# Tuning a nanobody against Xanthomonas XCC2288

An arginine on a strand of XCC2288, a UPF0178 protein from Xanthomonas campestris pv. campestris, marked the site addressed by this nanobody. Nearby lay the target's proline-rich N-terminal tail, and the site extended across a short loop to the C-terminal helix.

Target sequence: MNTPLPPGLAQIWVDADACPAVIRDILFRAAQRTGIPVTLVANHFLRTPTLAHVRALQVPGGPDAADDAIAERVNAGDLVVTQDIPLAARVLERGAAAVSPRGEPFSSDSIAERLSVRGFLEELRGAGVATGGPPALHARDRQAFAAQLDRWLARQSARS

Starting nanobody: EVQLLESGGGEVQPGGSLRLSCAASGFTLSSYLMSWYRQAPGKQREWVSVIYAGGITRYAESVKGRFTISRDNAKNTLYLQMSSLRAEDTAVYYCAKADFGGPDPYQYWGQGTLVTVKP

Modelled complex:
């Protein structure tokens, strides 16, 4: 009998399109170590390792289908890994945490700032100015993500 | 076959203590997310506590500081130590095993054990 996890049970949701393989590996090791479930969500097939507590959720539909699936399923206390600012805003409203694959946490304050920068970059592209993409992930980005994940994991423990 | 058998329920006065047990068979308990839930008469089943395979524990705010989830891996048994019990803790308590190996997560449930906190 399929029953969704109730509120208060922490798990990790991953916007798989936004999450590089090296960051997914960090999440897989954390799931293996802790047993906290990690769900990779995409609108296409994902290969995942055969690991306890790691699964893929393929949702049919357009490019926003994975974001919608996460926002509909996330509970207070969950962690969402994404670069998508509108998704981060939605999950924060549900009481979840959100972090980018580069280890940058989202907050209500930072979302407004990030949307303003994004809109400015879109205006530059419309005017024909090359804005460049984000730089490739470096070891510092992986370390920053691992640190944020470890901070969230520590908050899941009722320190006794 | 997965089986979960709760025991240890009973009547207790306010401020009292009980320890619930959940004997598991058909799987290795320490390899899975294990939870306690409760259902008071006329109310929806609510989450109480979880222990993850790696040993992290979490509690509902209403029981934090009063209840302790634990396990004995040699006995394949989950426990809930309840203290400072209150009338609102009166409920049927259920043990649950989560399974994330399939396309949809699901939970296996025990039949429950009744805890009554007398007024």
């Amino acid at each position: 009998m399929n029953t969704p996890l109730p509120p208060g049970l922490a798990q990790i949701w991953v916007d798989a399109d936004a999450c590089p393989a090296v960051i997914r590996d960090i999440l897989f090791r954390a799931a293996q170590r802790t047993g906290i479930p990690v769900t990779l969500v995409a609108n296409h097939f994902l290969r995942t390792p055969t690991l306890a507590h790691v699964r893929a959720l393929q949702v049919p539909g357009g490019p926003d289908a994975a974001d919608d699936a996460i926002a509909e399923r996330v509970n207070a206390g969950d962690l969402v890994v994404t670069q998508d600012i509108p998704l981060a805003a939605r999950v924060l409203e549900r009481g979840a945490a959100a972090v980018s694959p580069r280890g940058e946490p989202f907050s209500s304050d930072s979302i407004a700032e990030r949307l303003s920068v994004r809109g400015f970059l879109e205006e530059l592209r419309g005017a024909g100015v090359a804005t460049g993409g984000p730089p490739a992930l470096h070891a510092r980005d992986r370390q920053a993500f691992a640190a944020q994940l470890d901070r969230w994991l520590a908050r899941q423990s009722a320190r006794s | 076959e997965v089986q979960l058998l709760e025991s240890g329920g009973g009547e207790v006065q306010p401020g009292g203590s009980l320890r619930l047990s959940c004997a598991a068979s058909g799987f290795t308990l320490s390899s899975y997310l294990m939870s306690w839930y409760r259902q008071a008469p006329g109310k929806q089943r609510e989450w109480v506590s979880v222990i993850y395979a790696g040993g992290i524990t979490r509690y509902a705010e209403s029981v934090k500081g009063r209840f302790t989830i634990s396990r004995d891996n040699a006995k394949n048994t989950l426990y809930l130590q309840m203290s400072s019990l209150r009338a609102e803790d009166t409920a049927v308590y259920y043990c649950a095993k989560a399974d994330f190996g399939g396309p949809d997560p699901y939970q296996y449930w025990g039949q429950g054990t009744l805890v009554t906190v007398k007024p």

All structures and outcomes described here were predicted by computation, not measured. Residues are numbered sequentially along each chain, not by an antibody scheme. The starting nanobody served as the first running best.

## 1. Pro103→Gln and Asp104→Asn

In the binder's CDR3, the Pro103 backbone hydrogen-bonded to target Arg55, while Asp104 hydrogen-bonded to target Asn2. The variant with Gln103 and Asn104 was predicted to bind more tightly than the running best, and both changes were kept.

Gln103 retained the Arg55 bond and also reached target Gln58, resting against it and bonding to its backbone. Asn104 only grazed Arg55. Glutamine's longer polar side chain may have helped, though neither change was tested alone.

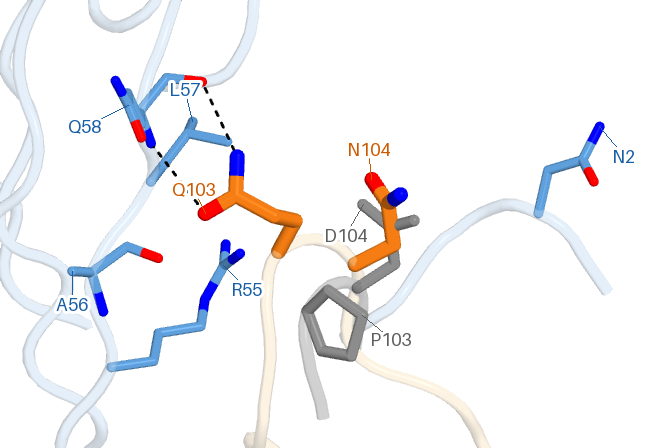
Pro103→Gln and Asp104→Asn near target Asn2, Arg55 and Gln58, with old side chains gray, new ones orange and target residues blue. The close-ups each come from a single predicted structure, whose polar contacts are dashed; the text counts only contacts that most of the models share.

## 2. Pro105→Ser

CDR3's Pro105 lay against target Arg55. With Pro105→Ser in place, predicted binding was about the same as for the running best, so proline stayed.

Serine hydrogen-bonded to target Asn2, Arg55 and the Thr3 backbone, but binder Gln103 lost its Arg55 bond. The new bonds may merely have offset that loss and the cost of shedding water.

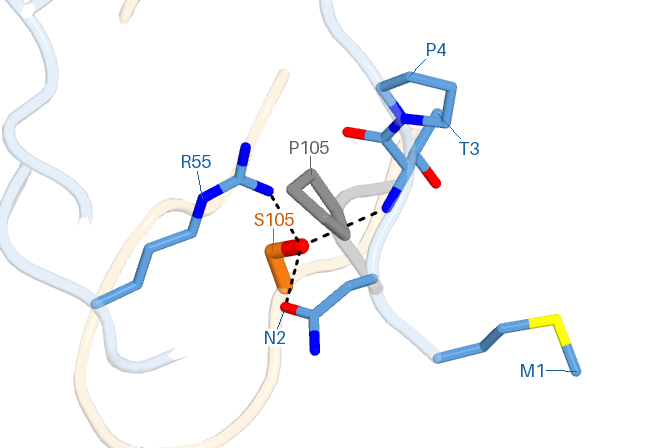
Pro105→Ser near target Asn2, Thr3 and Arg55.

## 3. Pro105→Ile

Binder Pro105, still against target Arg55, next became isoleucine. Introducing this change raised predicted binding, and it was carried forward.

Ile105 packed against target Leu5 and Arg55 and formed a backbone-to-backbone hydrogen bond with Thr3. Replacing proline frees a backbone NH, but serine had offered that too, so the larger hydrophobic side chain probably mattered.

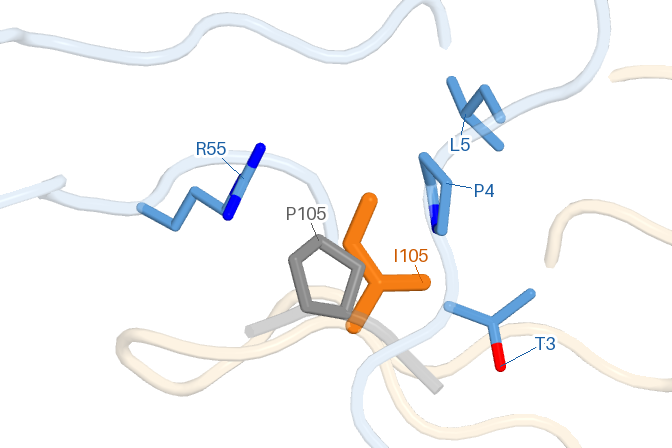
Pro105→Ile near target Thr3, Leu5 and Arg55.

## 4. Gln103→Asp and Gln107→Glu

In CDR3, Gln103 made its backbone bond to target Arg55, and Gln107 touched target Thr3. The doubly acidic variant was expected to bind less tightly than the running best and was dropped.

Glu107 still touched Thr3, but Asp103 only brushed the target, forming no salt bridge with Arg55. Binder Ile105 also lost its Thr3 bond, suggesting that the loop had shifted unfavorably.

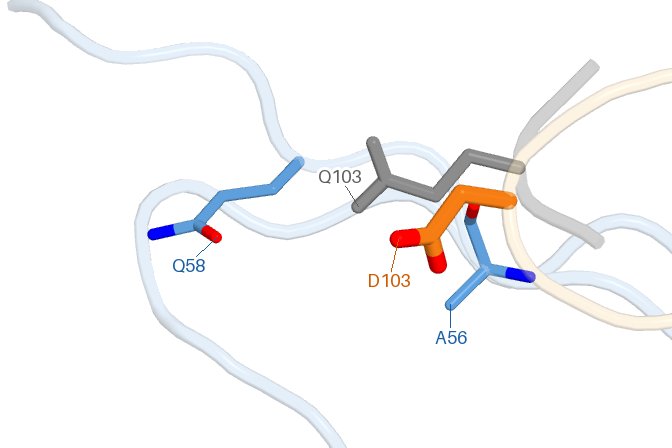
Gln103→Asp near target Ala56 and Gln58.

## 5. Phe100→Trp and Asn104→Thr

CDR3's Phe100 sat among target Leu5, Pro37 and His53, and Asn104 by now hydrogen-bonded to target Asn2. With both changes in place, modelled binding was weaker than for the running best, and neither was kept.

Trp100 added contacts with target Arg55 and Ala52, while Thr104 touched Asn2 without bonding. However, binder Gln103 and Ile105 lost their backbone bonds to the target, perhaps because the larger ring displaced the loop.

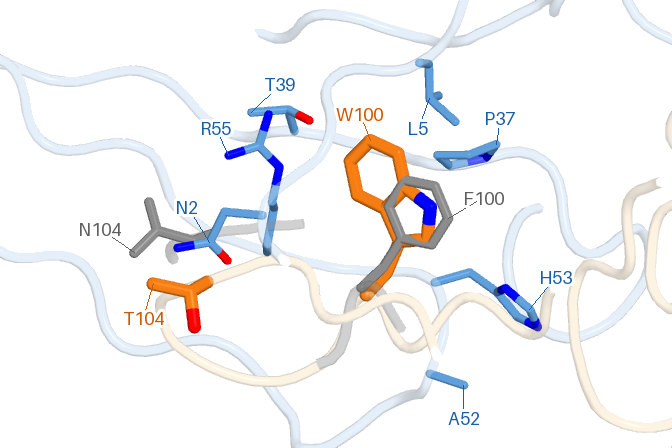
Phe100→Trp and Asn104→Thr near target Asn2, Leu5, Pro37 and His53.

## 6. Leu33→Phe and Asn104→Thr

CDR1's Leu33 touched target Leu9 and Pro37, and binder Asn104 bonded to target Asn2. Introducing phenylalanine and threonine left predicted binding essentially unchanged, and the running best stood.

Phe33 additionally reached target Leu5 and His53, but Thr104 lacked the Asn2 bond and framework Trp47 lost contact with target Leu9. Gains and losses plausibly cancelled.

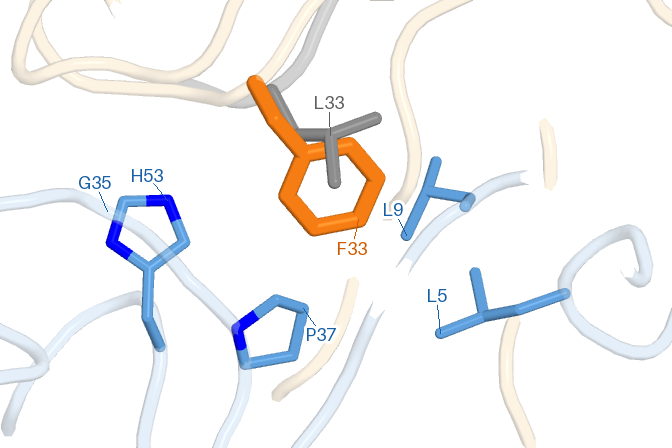
Leu33→Phe near target Leu5, Leu9, Pro37 and His53.

## 7. Asn104→Thr

This step changed only binder Asn104, the partner of target Asn2. The Asn104→Thr variant was predicted to bind about as well as the running best and was not adopted.

Threonine, also small and polar, preserved both the packing and the hydrogen bond with Asn2. Its neutrality here pointed to Trp100 as the likelier liability in step 5.

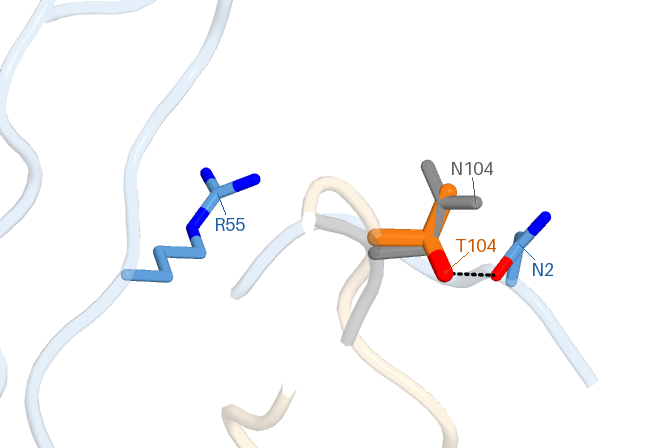
Asn104→Thr near target Asn2 and Arg55.

## 8. Gln103→Ile

Binder Gln103 held target Arg55 through its backbone. With Gln103→Ile in place, computed binding was weaker than for the running best, so glutamine remained.

Ile103 only skimmed target Asn2, Arg55 and Ala56, and binder Ile105 lost its Thr3 bond and Leu5 packing. A branched, nonpolar side chain may have disturbed the loop's shape.

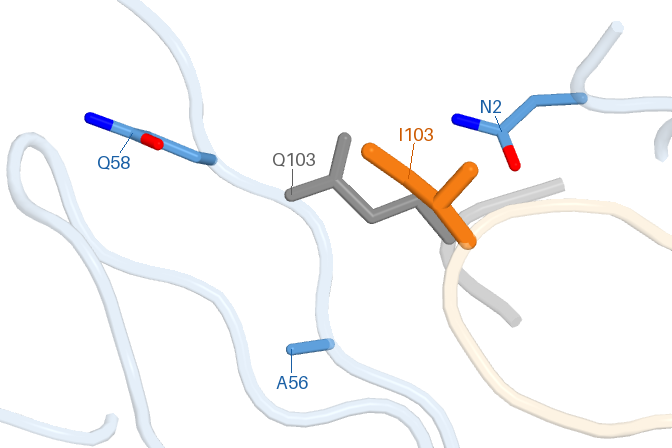
Gln103→Ile near target Asn2, Ala56 and Gln58.

## 9. Ser31→Asp and Arg58→Gln

CDR1's Ser31 scarcely met target Ala52 and His53. CDR2's Arg58 hydrogen-bonded to the target's Gly8 backbone and Gln156, and lay against its like-charged Arg159. Introducing both changes slightly raised predicted binding, giving a new running best.

Asp31 made a backbone hydrogen bond to target His53, and binder Gln58 bonded to the target's Ala10 backbone. Relief of charge repulsion may have contributed, but the two effects could not be separated.

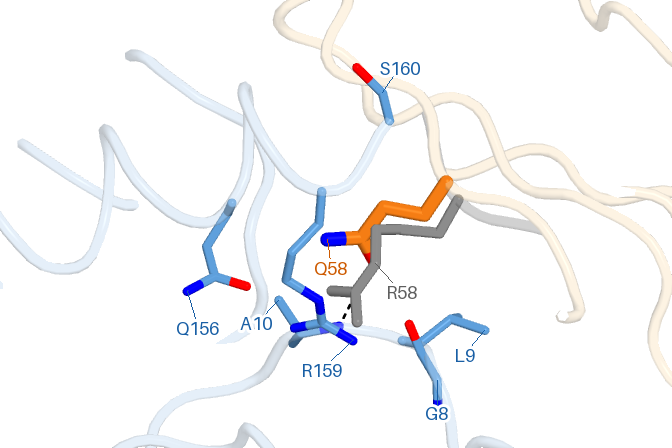
Arg58→Gln near target Gly8, Ala10, Gln156 and Arg159.

## 10. Gln103→Asp

Binder Gln103 now bonded to target Arg55 and leaned on target Gln58. The Gln103→Asp variant was expected to bind less tightly than the running best and was discarded.

Asp103 made only glancing contacts, and binder Ile105 lost its backbone bonds to target Asn2 and Thr3. This echoed step 4: aspartate seemed unable to support the loop, despite the positive charge nearby.

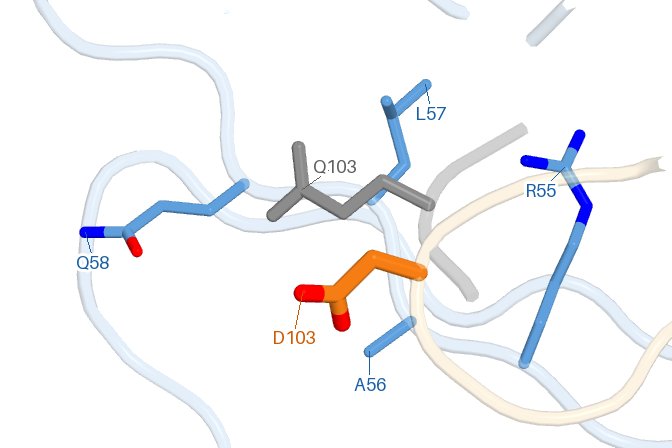
Gln103→Asp near target Arg55, Ala56 and Gln58.

## 11. Gln103→Pro and Ile105→Pro

The original prolines replaced binder Gln103, which contacted target Arg55 and Gln58, and Ile105, which contacted target Asn2, Thr3 and Arg55. With both in place, predicted binding was far weaker than for the running best, which was retained.

Pro105 packed against target Leu5 and Arg55, but both positions lost their backbone hydrogen bonds. Proline's rigid ring and missing NH offered a likely explanation.

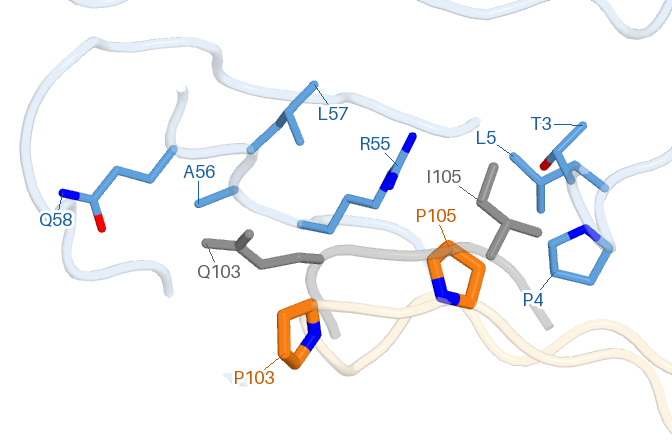
Gln103→Pro and Ile105→Pro near target Thr3, Leu5, Arg55 and Gln58.

## 12. Thr57→Gln and Gln58→Met

In CDR2, Thr57 lightly touched target Gln156 and Ser160, while Gln58 bonded to the target's Ala10 backbone. Introducing both changes sharply lowered predicted binding, and they were rejected.

Gln57 remained peripheral. Met58 packed against target Leu9, Ala10, Gln156 and Arg159 without the hydrogen bond, and binder Ile105 lost its Thr3 bond. Extra packing apparently failed to replace polar anchoring, though neither change could be blamed alone.

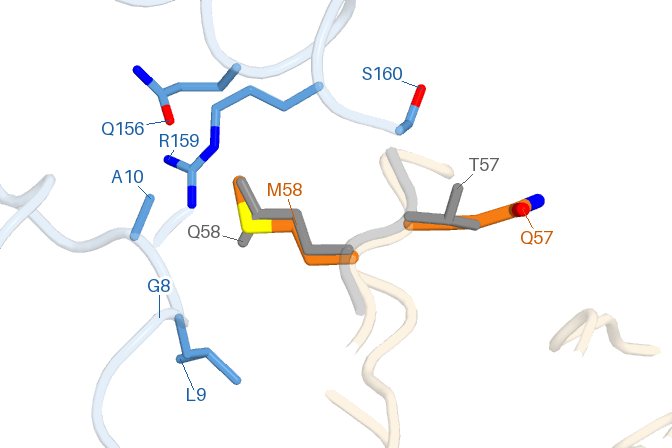
Thr57→Gln and Gln58→Met near target Ala10, Gln156 and Arg159.

## 13. Gly101→Thr

CDR3's Gly101 had no consistent contact with the target. The Gly101→Thr variant was predicted to bind about as well as the running best, and glycine stayed.

Threonine likewise found no lasting partner, suggesting that this position had room for a small side chain but little use for it.

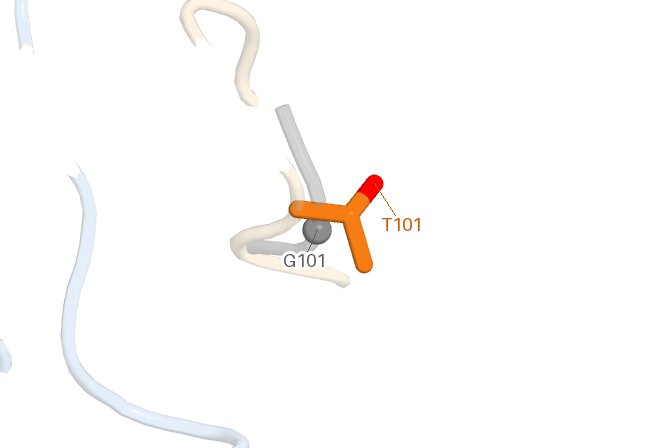
Gly101→Thr, with no target residue close enough to be drawn.

## 14. Ile56→Thr

CDR2's Ile56 made only faint contact with target Ile36, Gln156 and Ser157. With Ile56→Thr in place, predicted binding was far weaker than for the running best, so isoleucine was kept.

The complex could not be modelled reliably, and the sparse original contacts did not explain so large a loss.

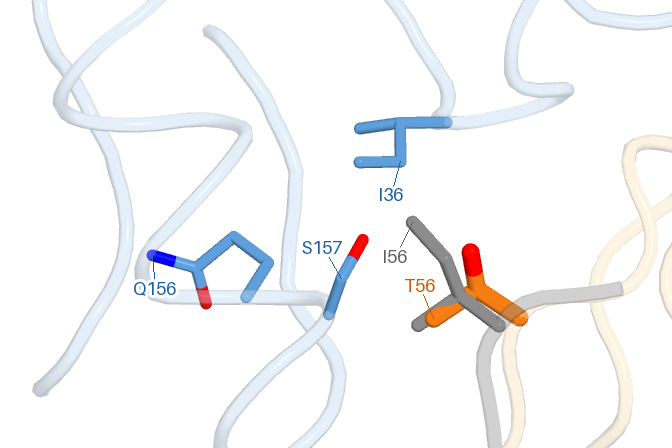
Ile56→Thr near target Ile36, Gln156 and Ser157.

## 15. Val50→Trp and Tyr52→Ser

In CDR2, Val50 rested on target Leu9, while Tyr52 covered target Gly35, Ile36 and Pro37 and bonded to the Ala10 backbone. Introducing both changes greatly lowered predicted binding, and neither was adopted.

No dependable binding geometry emerged. Tryptophan may have crowded Leu9, or serine may have left the tyrosine's space unfilled, but this step could not distinguish those causes.

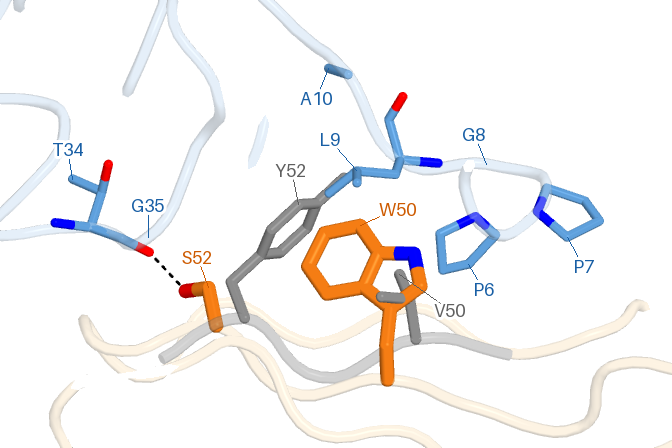
Val50→Trp and Tyr52→Ser near target Leu9, Ala10 and Gly35.

## What the predictions favored

The best design overall came from step 9 and carried Ser31→Asp, Arg58→Gln, Pro103→Gln, Asp104→Asn and Pro105→Ile. It was predicted to bind far better than the starting nanobody, with a confidently modelled interface.

Final sequence: EVQLLESGGGEVQPGGSLRLSCAASGFTLSDYLMSWYRQAPGKQREWVSVIYAGGITQYAESVKGRFTISRDNAKNTLYLQMSSLRAEDTAVYYCAKADFGGQNIYQYWGQGTLVTVKP

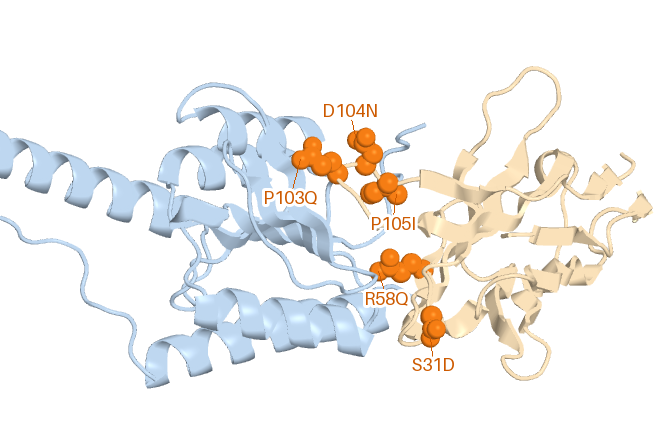
The final complex, with the target pale blue, the binder pale orange and the changed side chains as orange spheres.

The predictions favored a hydrophobic binder face: Leu33, Trp47, Val50, Tyr52 and Phe100 covered the target's N-terminal tail and the loop around its Pro37. In CDR3, they preferred glutamine at 103, beside target Arg55 and Gln58, a small polar residue at 104, and hydrophobic isoleucine at 105, its backbone paired with target Thr3. Every step that weakened predicted binding and still gave a reliable structure lost that pairing.

In CDR2, the models favored keeping Ile56 and, more tentatively, a neutral hydrogen-bonding side chain at 58, near target Arg159. They disfavored aspartate or isoleucine at binder position 103, prolines at 103 and 105, threonine at 56 and probably tryptophan at 100, along with the pairs Gln57 with Met58 and Trp50 with Ser52.